Researcher: A phenylalanine sits on a helix of this target, in a site shared by greasy and charged side chains. The protein is a heavy-metal-associated domain-containing protein from a Spirochaetaceae bacterium, and the binder is a nanobody, numbered sequentially along its chain.

The target sequence is: MEKTLLDMQGGTCTSCSIAIEHFAKRLKGISFVEVDRGKSRIYLEHDGDQANVDKVIEMVQRIGYDAWPAKQAEADQAAPASD

The starting nanobody is: QVQLQESGGGLVQAGGSLRLSCAASGTTEPADYEGWYRQAPGKQREWVAGIFMGSIPVYADFVKGRFTISRDNAKNTVFLQMNSLKPEDTAVYYCNRYDMDYDDDEDPWGKGTQVTVSS

Structure prediction before any mutation:
């Protein structure tokens, strides 16, 4: 299981967060998604297939926002408690 | 293959309303995302509104409650109801869809439908 954190520009509304999370949950290989509107970030847990991460980025861009990878150290720190 | 057809554009006075349609053929199901975009001459195409999984609408900030996106599943058609139109809404409007379950690398744009708002 791999952990990825995306920085995001835009997407501050509740509907946007719900839409992005529901989209990402449908991707094969993504096991967890959480949009943090307060920090403008998207947290993902996945099977290591970068194509799925790229699809999330593309979808955010299609709705007029932007997203890009944060540093891996921040992704590890952002992970919710596994227990 | 899914094909999209935009319609419903026209000439309208400022403050008026238009209802745009995006009919999809080649499928009976909503895409994961369906959206409306617009492009005025000499400007970049910009996002207007979208609907996720046929049920979760999102809007660009400039819409400010003036437009409503919706979907009629029986007709496999997405609508954009545009109210309180302004001259700056003048553009060619395009719809597009994205379905992540398809391993399809084509994402065609149609010819669009012209919306002209006179002052």
């Amino acid at each position: 299981m791999e952990k990825t954190l995306l920085d995001m520009q835009g997407g501050t509304c509740t509907s946007c967060s719900i839409a992005i999370e529901h989209f990402a949950k449908r991707l094969k290989g993504i096991s967890f998604v959480e949009v943090d509107r307060g920090k403008s970030r998207i947290y993902l847990e996945h099977d290591g297939d970068q194509a799925n991460v790229d699809k999330v980025i593309e979808m955010v861009q299609r709705i007029g926002y932007d997203a890009w990878p944060a540093k891996q150290a921040e992704a590890d720190q952002a992970a919710p408690a596994s227990d | 293959q899914v094909q999209l057809q935009e319609s419903g554009g026209g000439l309208v006075q400022a403050g008026g309303s238009l209802r745009l349609s995006c009919a999809a053929s080649g499928t009976t199901e909503p895409a994961d995302y369906e959206g409306w975009y617009r492009q005025a001459p000499g400007k970049q195409r910009e996002w207007v509104a979208g609907i996720f999984m046929g049920s979760i609408p999102v809007y660009a900030d400039f819409v400010k409650g003036r437009f409503t996106i919706s979907r009629d599943n029986a007709k496999n058609t997405v609508f954009l109801q545009m109210n309180s139109l302004k001259p700056e809404d003048t553009a060619v409007y395009y719809c597009n869809r994205y379905d992540m379950d398809y391993d399809d690398d084509e994402d065609p744009w149609g010819k669009g439908t012209q919306v002209t708002v006179s002052s």

How do they meet?

Modeller: Every structure and binding outcome here is a computer prediction, with nothing measured. That phenylalanine is the target's F23, which forms a hydrophobic patch with A19, M59 and I63. The nanobody covers it with Y33, F52 and Y98, while its D32 and D107 form salt bridges with the target's R26 and R62.

Researcher: Do the nanobody substitutions M100→L and D107→N, both in CDR3, undermine what the parent sequence does well?

Modeller: No, the mutant is predicted to keep pace. Leucine lies against the target's F23, R26 and L27, as methionine does, and adds a backbone hydrogen bond to K55. Neutral N107 loses the salt bridge to R62 but also the repulsion from the target's E58, so the effects may cancel. The parent sequence stays.

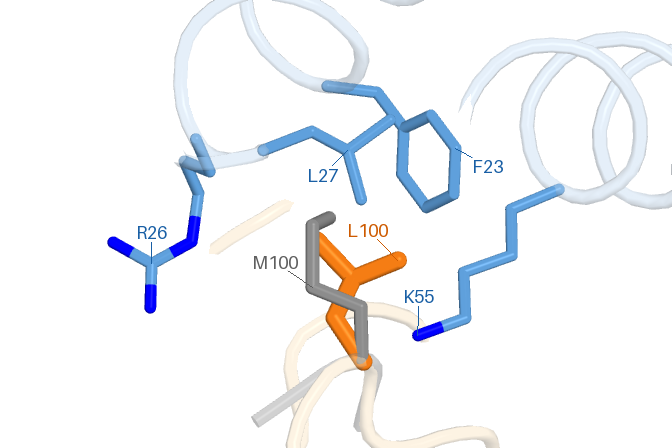
M100→L beside the target's F23, R26, L27 and K55, with the old side chain gray, the new one orange and target residues blue. Only one of the repeated predictions is pictured each time, with dashes for its possible hydrogen bonds; some don't hold up in repeat predictions, and the text doesn't count them.

Researcher: Is binding gained or reduced with V58→T in CDR2 and Y98→L in CDR3?

Modeller: Reduced, the prediction says. Threonine keeps valine's contacts with the target's S15 and C16. Leucine holds F23 and R62 but loses M59, which tyrosine reaches. Thinner coverage of the patch may be the cost, though either substitution could be responsible.

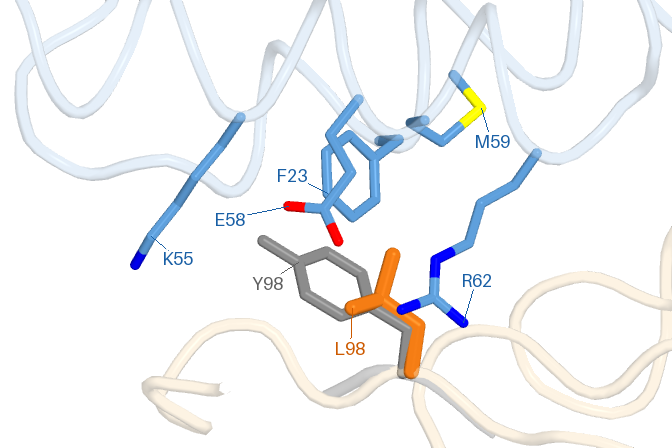
Y98→L with the target's F23, K55, E58, M59 and R62.

Researcher: Is D101→E likely to strengthen binding?

Modeller: No, it is predicted to be neutral. Neither acid makes a lasting contact with the target from this CDR3 position, so the extra length seems to have nothing to act on. We keep the parent sequence.

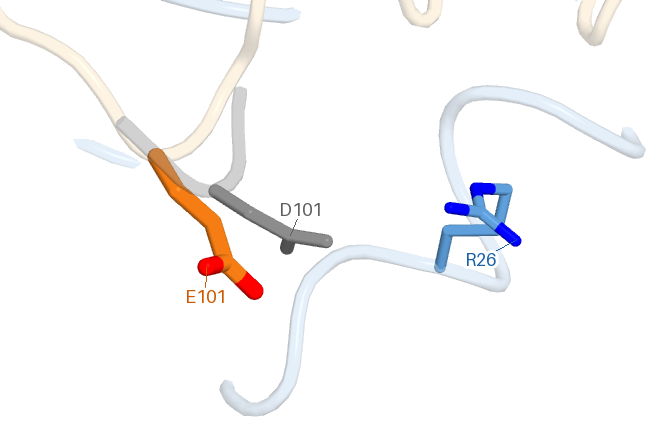
D101→E with the target's R26.

Researcher: Is it true that F52→I, in CDR2, with M100→Y would leave binding unaffected?

Modeller: No, predicted binding drops. F52 spans the target's A19, F23, M59 and I63, whereas isoleucine reaches only A19 and M59. Y100 gives up F23 and R26, resting on L27 and K55 with a backbone hydrogen bond to the latter. Both positions thus let go of F23, which a new contact between the nanobody's Y33 and R62 apparently cannot offset.

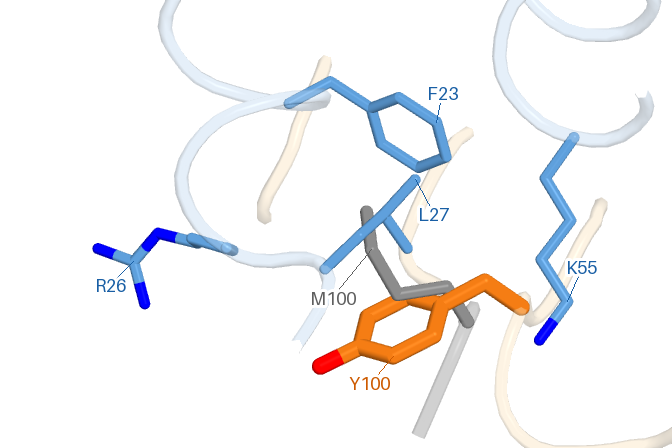
M100→Y with the target's F23, R26, L27 and K55.

Researcher: Do F52→L and Y98→F undermine the parent sequence's hold?

Modeller: Yes, in the model they do. L52 retains only the target's A19, and F98, lacking tyrosine's hydroxyl, keeps F23 and R62 but loses M59. The nanobody's W47 gains C16 and its D107 escapes the repulsion from E58, but the uncovered hydrophobic surface probably matters more.

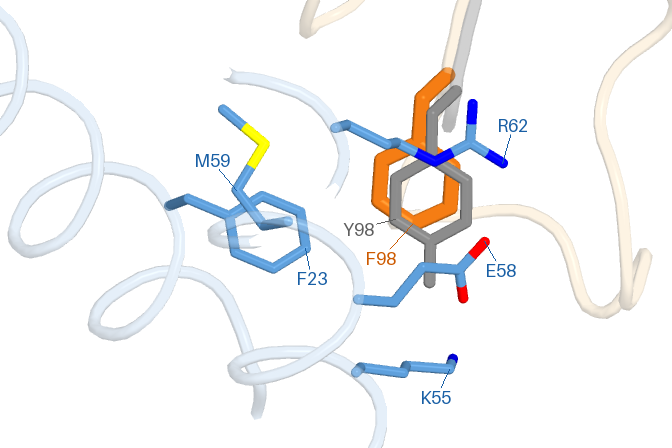
Y98→F with the target's F23, K55, E58, M59 and R62.

Researcher: Is binding gained or reduced with F52→W and M100→V?

Modeller: Predicted binding is reduced. Tryptophan touches the same target residues as phenylalanine, while the shorter valine keeps F23 and L27 but loses R26. That loss or an awkward fit of the bigger ring could be responsible; the contacts don't settle it.

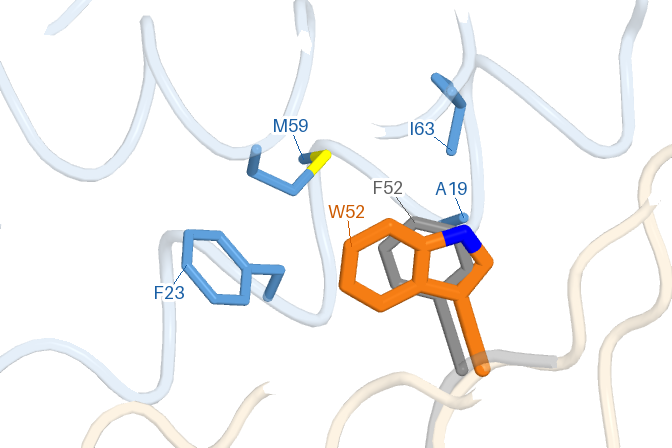
F52→W with the target's A19, F23, M59 and I63.

Researcher: Are Y33→W in CDR1 and P57→S in CDR2 likely to strengthen binding?

Modeller: No, they are expected to weaken it. W33 still lies on the target's M59 and I63, and position 57 only grazes S15 either way. Elsewhere, the nanobody's F52 loses I63, its W47 trades G64 for C16, and its Y98 gains a hydrogen bond to E58. A bulkier ring or a looser loop may be unsettling the neighbours.

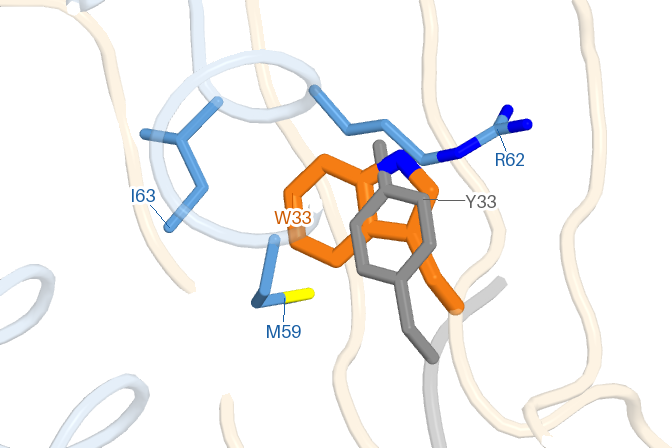
Y33→W with the target's M59, R62 and I63.

Researcher: Would F52→R with V58→D leave binding unaffected?

Modeller: No, predicted binding falls sharply, and the model cannot place the nanobody reliably. The original residues cover the target's hydrophobic patch and its S15 and C16. Burying charges there would mean stripping away their water, a plausible reason for the fall.

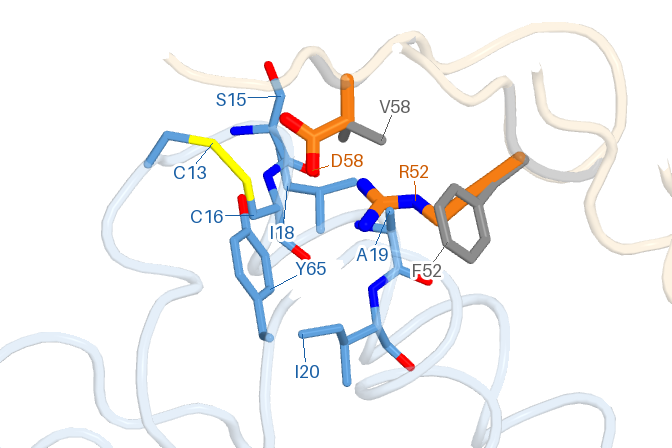
F52→R and V58→D laid onto the parent sequence's pose, with the target's C13, S15, C16, I18, A19, I20 and Y65.

Researcher: Does F52→G alone undermine the interface?

Modeller: Yes, severely, according to the prediction, and no dependable pose remains. Glycine removes the whole ring that joins the target's A19, F23, M59 and I63, and it makes the backbone more flexible. As a lone substitution, it ties the loss directly to F52.

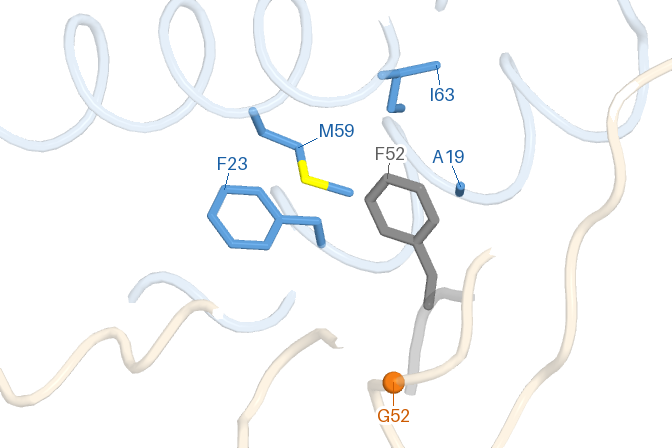
F52→G with the target's A19, F23, M59 and I63.

Researcher: Is binding gained or reduced with F52→H and Y59→R, both in CDR2?

Modeller: Greatly reduced in the prediction, with the docking left uncertain. Histidine is a smaller, more polar ring than phenylalanine and probably suits the greasy patch poorly. The nanobody's Y59 only brushes the target's Y65 beforehand, but arginine there could contribute too.

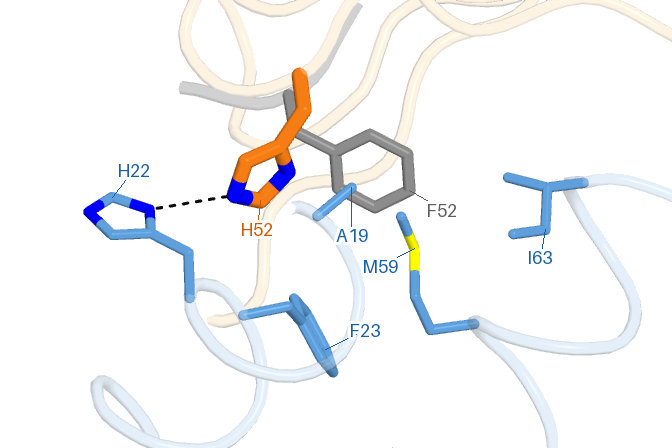
F52→H with the target's A19, H22, F23, M59 and I63.

Researcher: Is Y33→N with M53→F, in CDR2, likely to strengthen binding?

Modeller: No, it is predicted to weaken it greatly, and no trustworthy arrangement emerges. In the parent sequence, Y33 covers the target's M59 and I63, and M53 lies against H22 and R26. Small, polar asparagine looks a poor replacement on hydrophobic surface, though this mutant cannot separate the two substitutions.

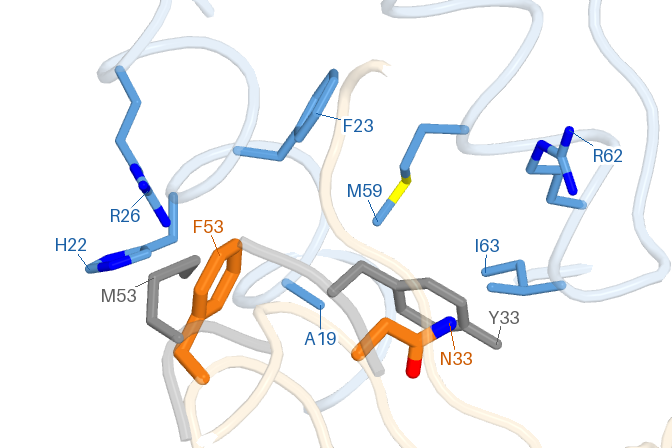
M53→F and Y33→N with the target's A19, H22, F23, R26, M59, R62 and I63.

Researcher: Is it true that Y33→V with R97→Q, in CDR3, would leave binding unaffected?

Modeller: No, computed binding drops, and the pose is too doubtful to read new contacts from. Valine is hydrophobic but may be too short to cover the target's M59 and I63. R97 makes only glancing contact with the target's R62, though it might help shape its own loop.

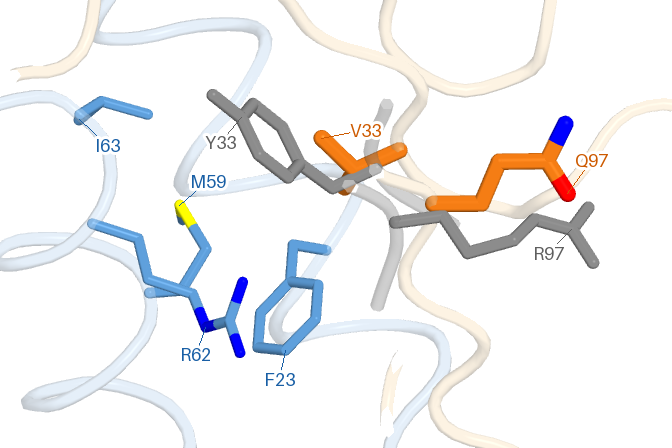
Y33→V and R97→Q with the target's F23, M59, R62 and I63.

Researcher: Do D101→L and D107→S undermine the parent sequence?

Modeller: No, predicted binding holds level, and the parent sequence stays. Position 101 remains clear of the target. Serine at 107 gives up both the salt bridge to R62 and the repulsion from E58, again suggesting that this aspartate brings little net benefit.

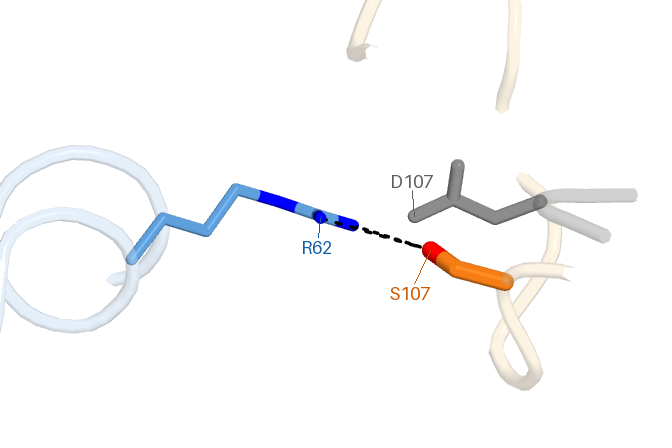
D107→S with the target's R62.

Researcher: Is binding gained or reduced with M100→H?

Modeller: Gained, in the prediction, so this mutant becomes the parent sequence. Histidine keeps the target's R26, loses F23 and L27, and makes a backbone hydrogen bond to K55, while the nanobody's M53 loses R26. A polar ring may suit this charged edge. But leucine and tyrosine make that backbone bond too, in mutants that don't improve, so the contacts don't fully explain the gain.

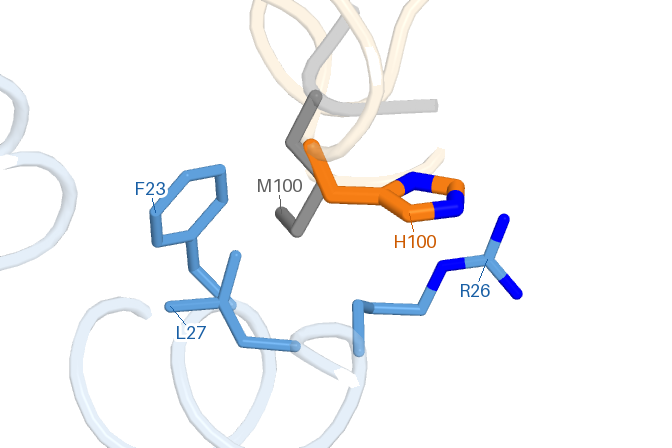
M100→H with the target's F23, R26 and L27.

Researcher: On that background, is D101→S likely to strengthen binding?

Modeller: No, the model finds it about neutral. D101 now skims the target's K55; serine loses that touch, while the nanobody's H100 picks up L27. Position 101 still looks peripheral, and we keep the aspartate.

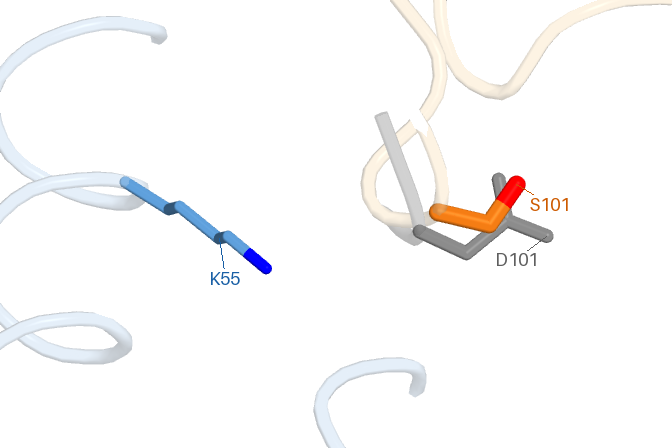
D101→S with the target's K55.

Researcher: Would F52→L with R97→S leave binding unaffected?

Modeller: No, binding is expected to drop. Leucine again keeps only the target's A19, and position 97 just brushes R62 either way. The nanobody's I56 loses H22, while its Y33 gains packing and a hydrogen bond to the backbone of R62. The missing phenylalanine ring is the likeliest cause.

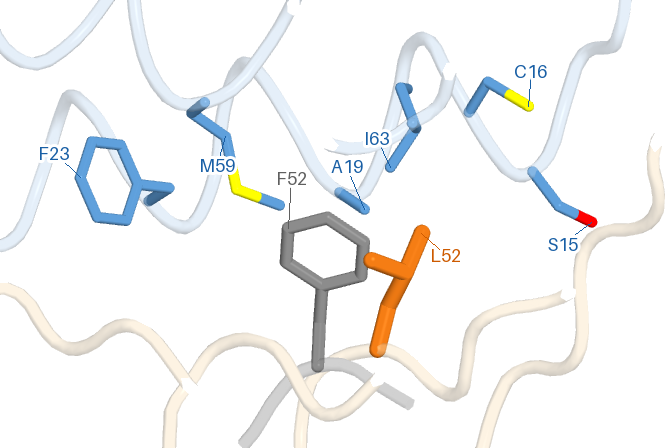
F52→L with the target's S15, C16, A19, F23, M59 and I63.

Researcher: Does D32→Y, in CDR1, undermine what the parent sequence does well?

Modeller: Yes, predicted binding suffers heavily, and the model finds no convincing pose. D32 rests against the target's F23 and forms a salt bridge with R26. Tyrosine removes the charge and adds bulk, and either could explain the loss.

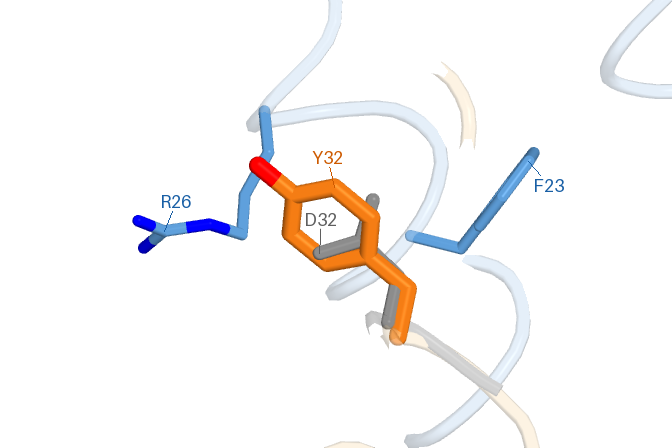
D32→Y with the target's F23 and R26.

Researcher: Is binding gained or reduced with M53→F and S55→P, both in CDR2?

Modeller: Predicted binding is gained, and both enter the parent sequence. M53 touches the target's H22, whereas F53 lies against R26, where an aromatic face can favor the positive charge. The nanobody's H100 also regains L27. Position 55 stays off the target, though proline may stiffen the loop, so neither gets sole credit. F53's presence here does point to Y33→N as the trouble in their earlier pairing.

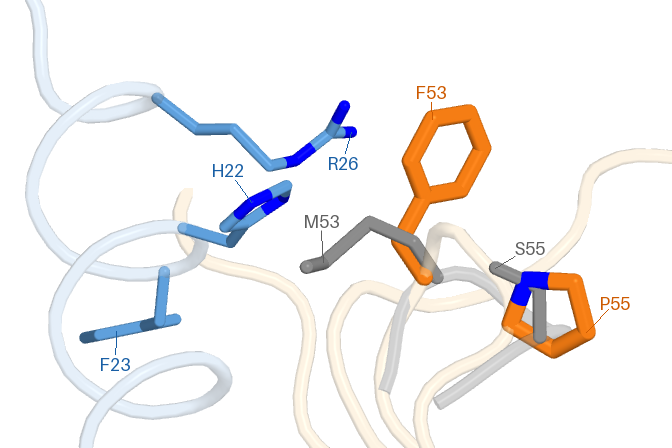
M53→F and S55→P with the target's H22, F23 and R26.

Researcher: Are N96→T and D107→Q, both in CDR3, likely to strengthen binding?

Modeller: Yes, the prediction favors them, and both are carried forward. T96 gives up asparagine's hydrogen bond to the target's R62. D107 has no stable contact in this parent sequence, and both new residues merely graze R62. The nanobody's D104 comes to rest against E58, despite their like charges. These contacts don't explain the improvement.

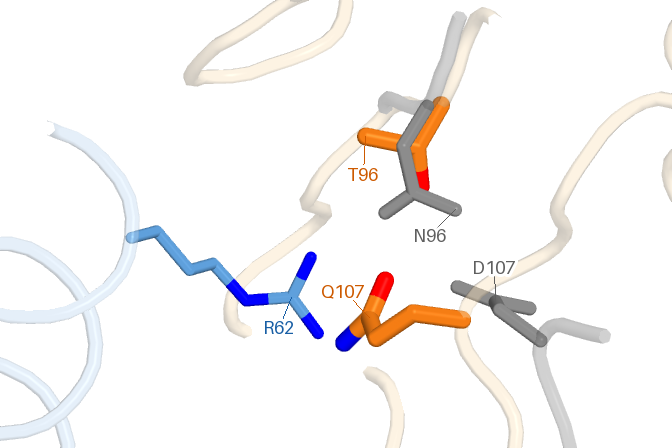
N96→T and D107→Q with the target's R62.

Researcher: Which design comes out best overall?

Modeller: That one, carrying M53→F, S55→P, N96→T, M100→H and D107→Q. It has a confidently modelled interface and is predicted to bind far better than the starting nanobody.

Its sequence is: QVQLQESGGGLVQAGGSLRLSCAASGTTEPADYEGWYRQAPGKQREWVAGIFFGPIPVYADFVKGRFTISRDNAKNTVFLQMNSLKPEDTAVYYCTRYDHDYDDDEQPWGKGTQVTVSS

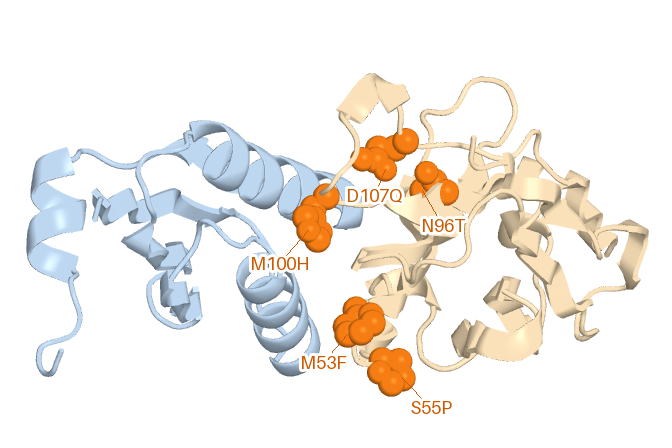
The whole final complex, with the target pale blue, the nanobody pale orange and side chains that differ from the start as orange spheres.

Researcher: So what does this target want from a binder?

Modeller: The predictions favor aromatic cover for its A19, F23, M59 and I63: phenylalanine at binder position 52, flanked by tyrosines at 33 and 98. Every mutant that replaces one of these fares worse, even with another ring, although only F52 is changed alone. At the target's R26, they favor aspartate at 32, histidine at 100, and phenylalanine at 53 accompanied by proline at 55.

Around that core, the modelled binder's I56 and V58 cover the target's helix from S15 to H22, its W47 lies on I63, and its Y37 hydrogen bonds to the backbone of R62. Position 101 tolerates varied side chains, and the preferred pair of threonine at 96 and glutamine at 107 needs no salt bridge to R62. The predictions argue against putting small, polar or charged residues over the hydrophobic patch, and against trading the acid at 32 for a bulky neutral ring.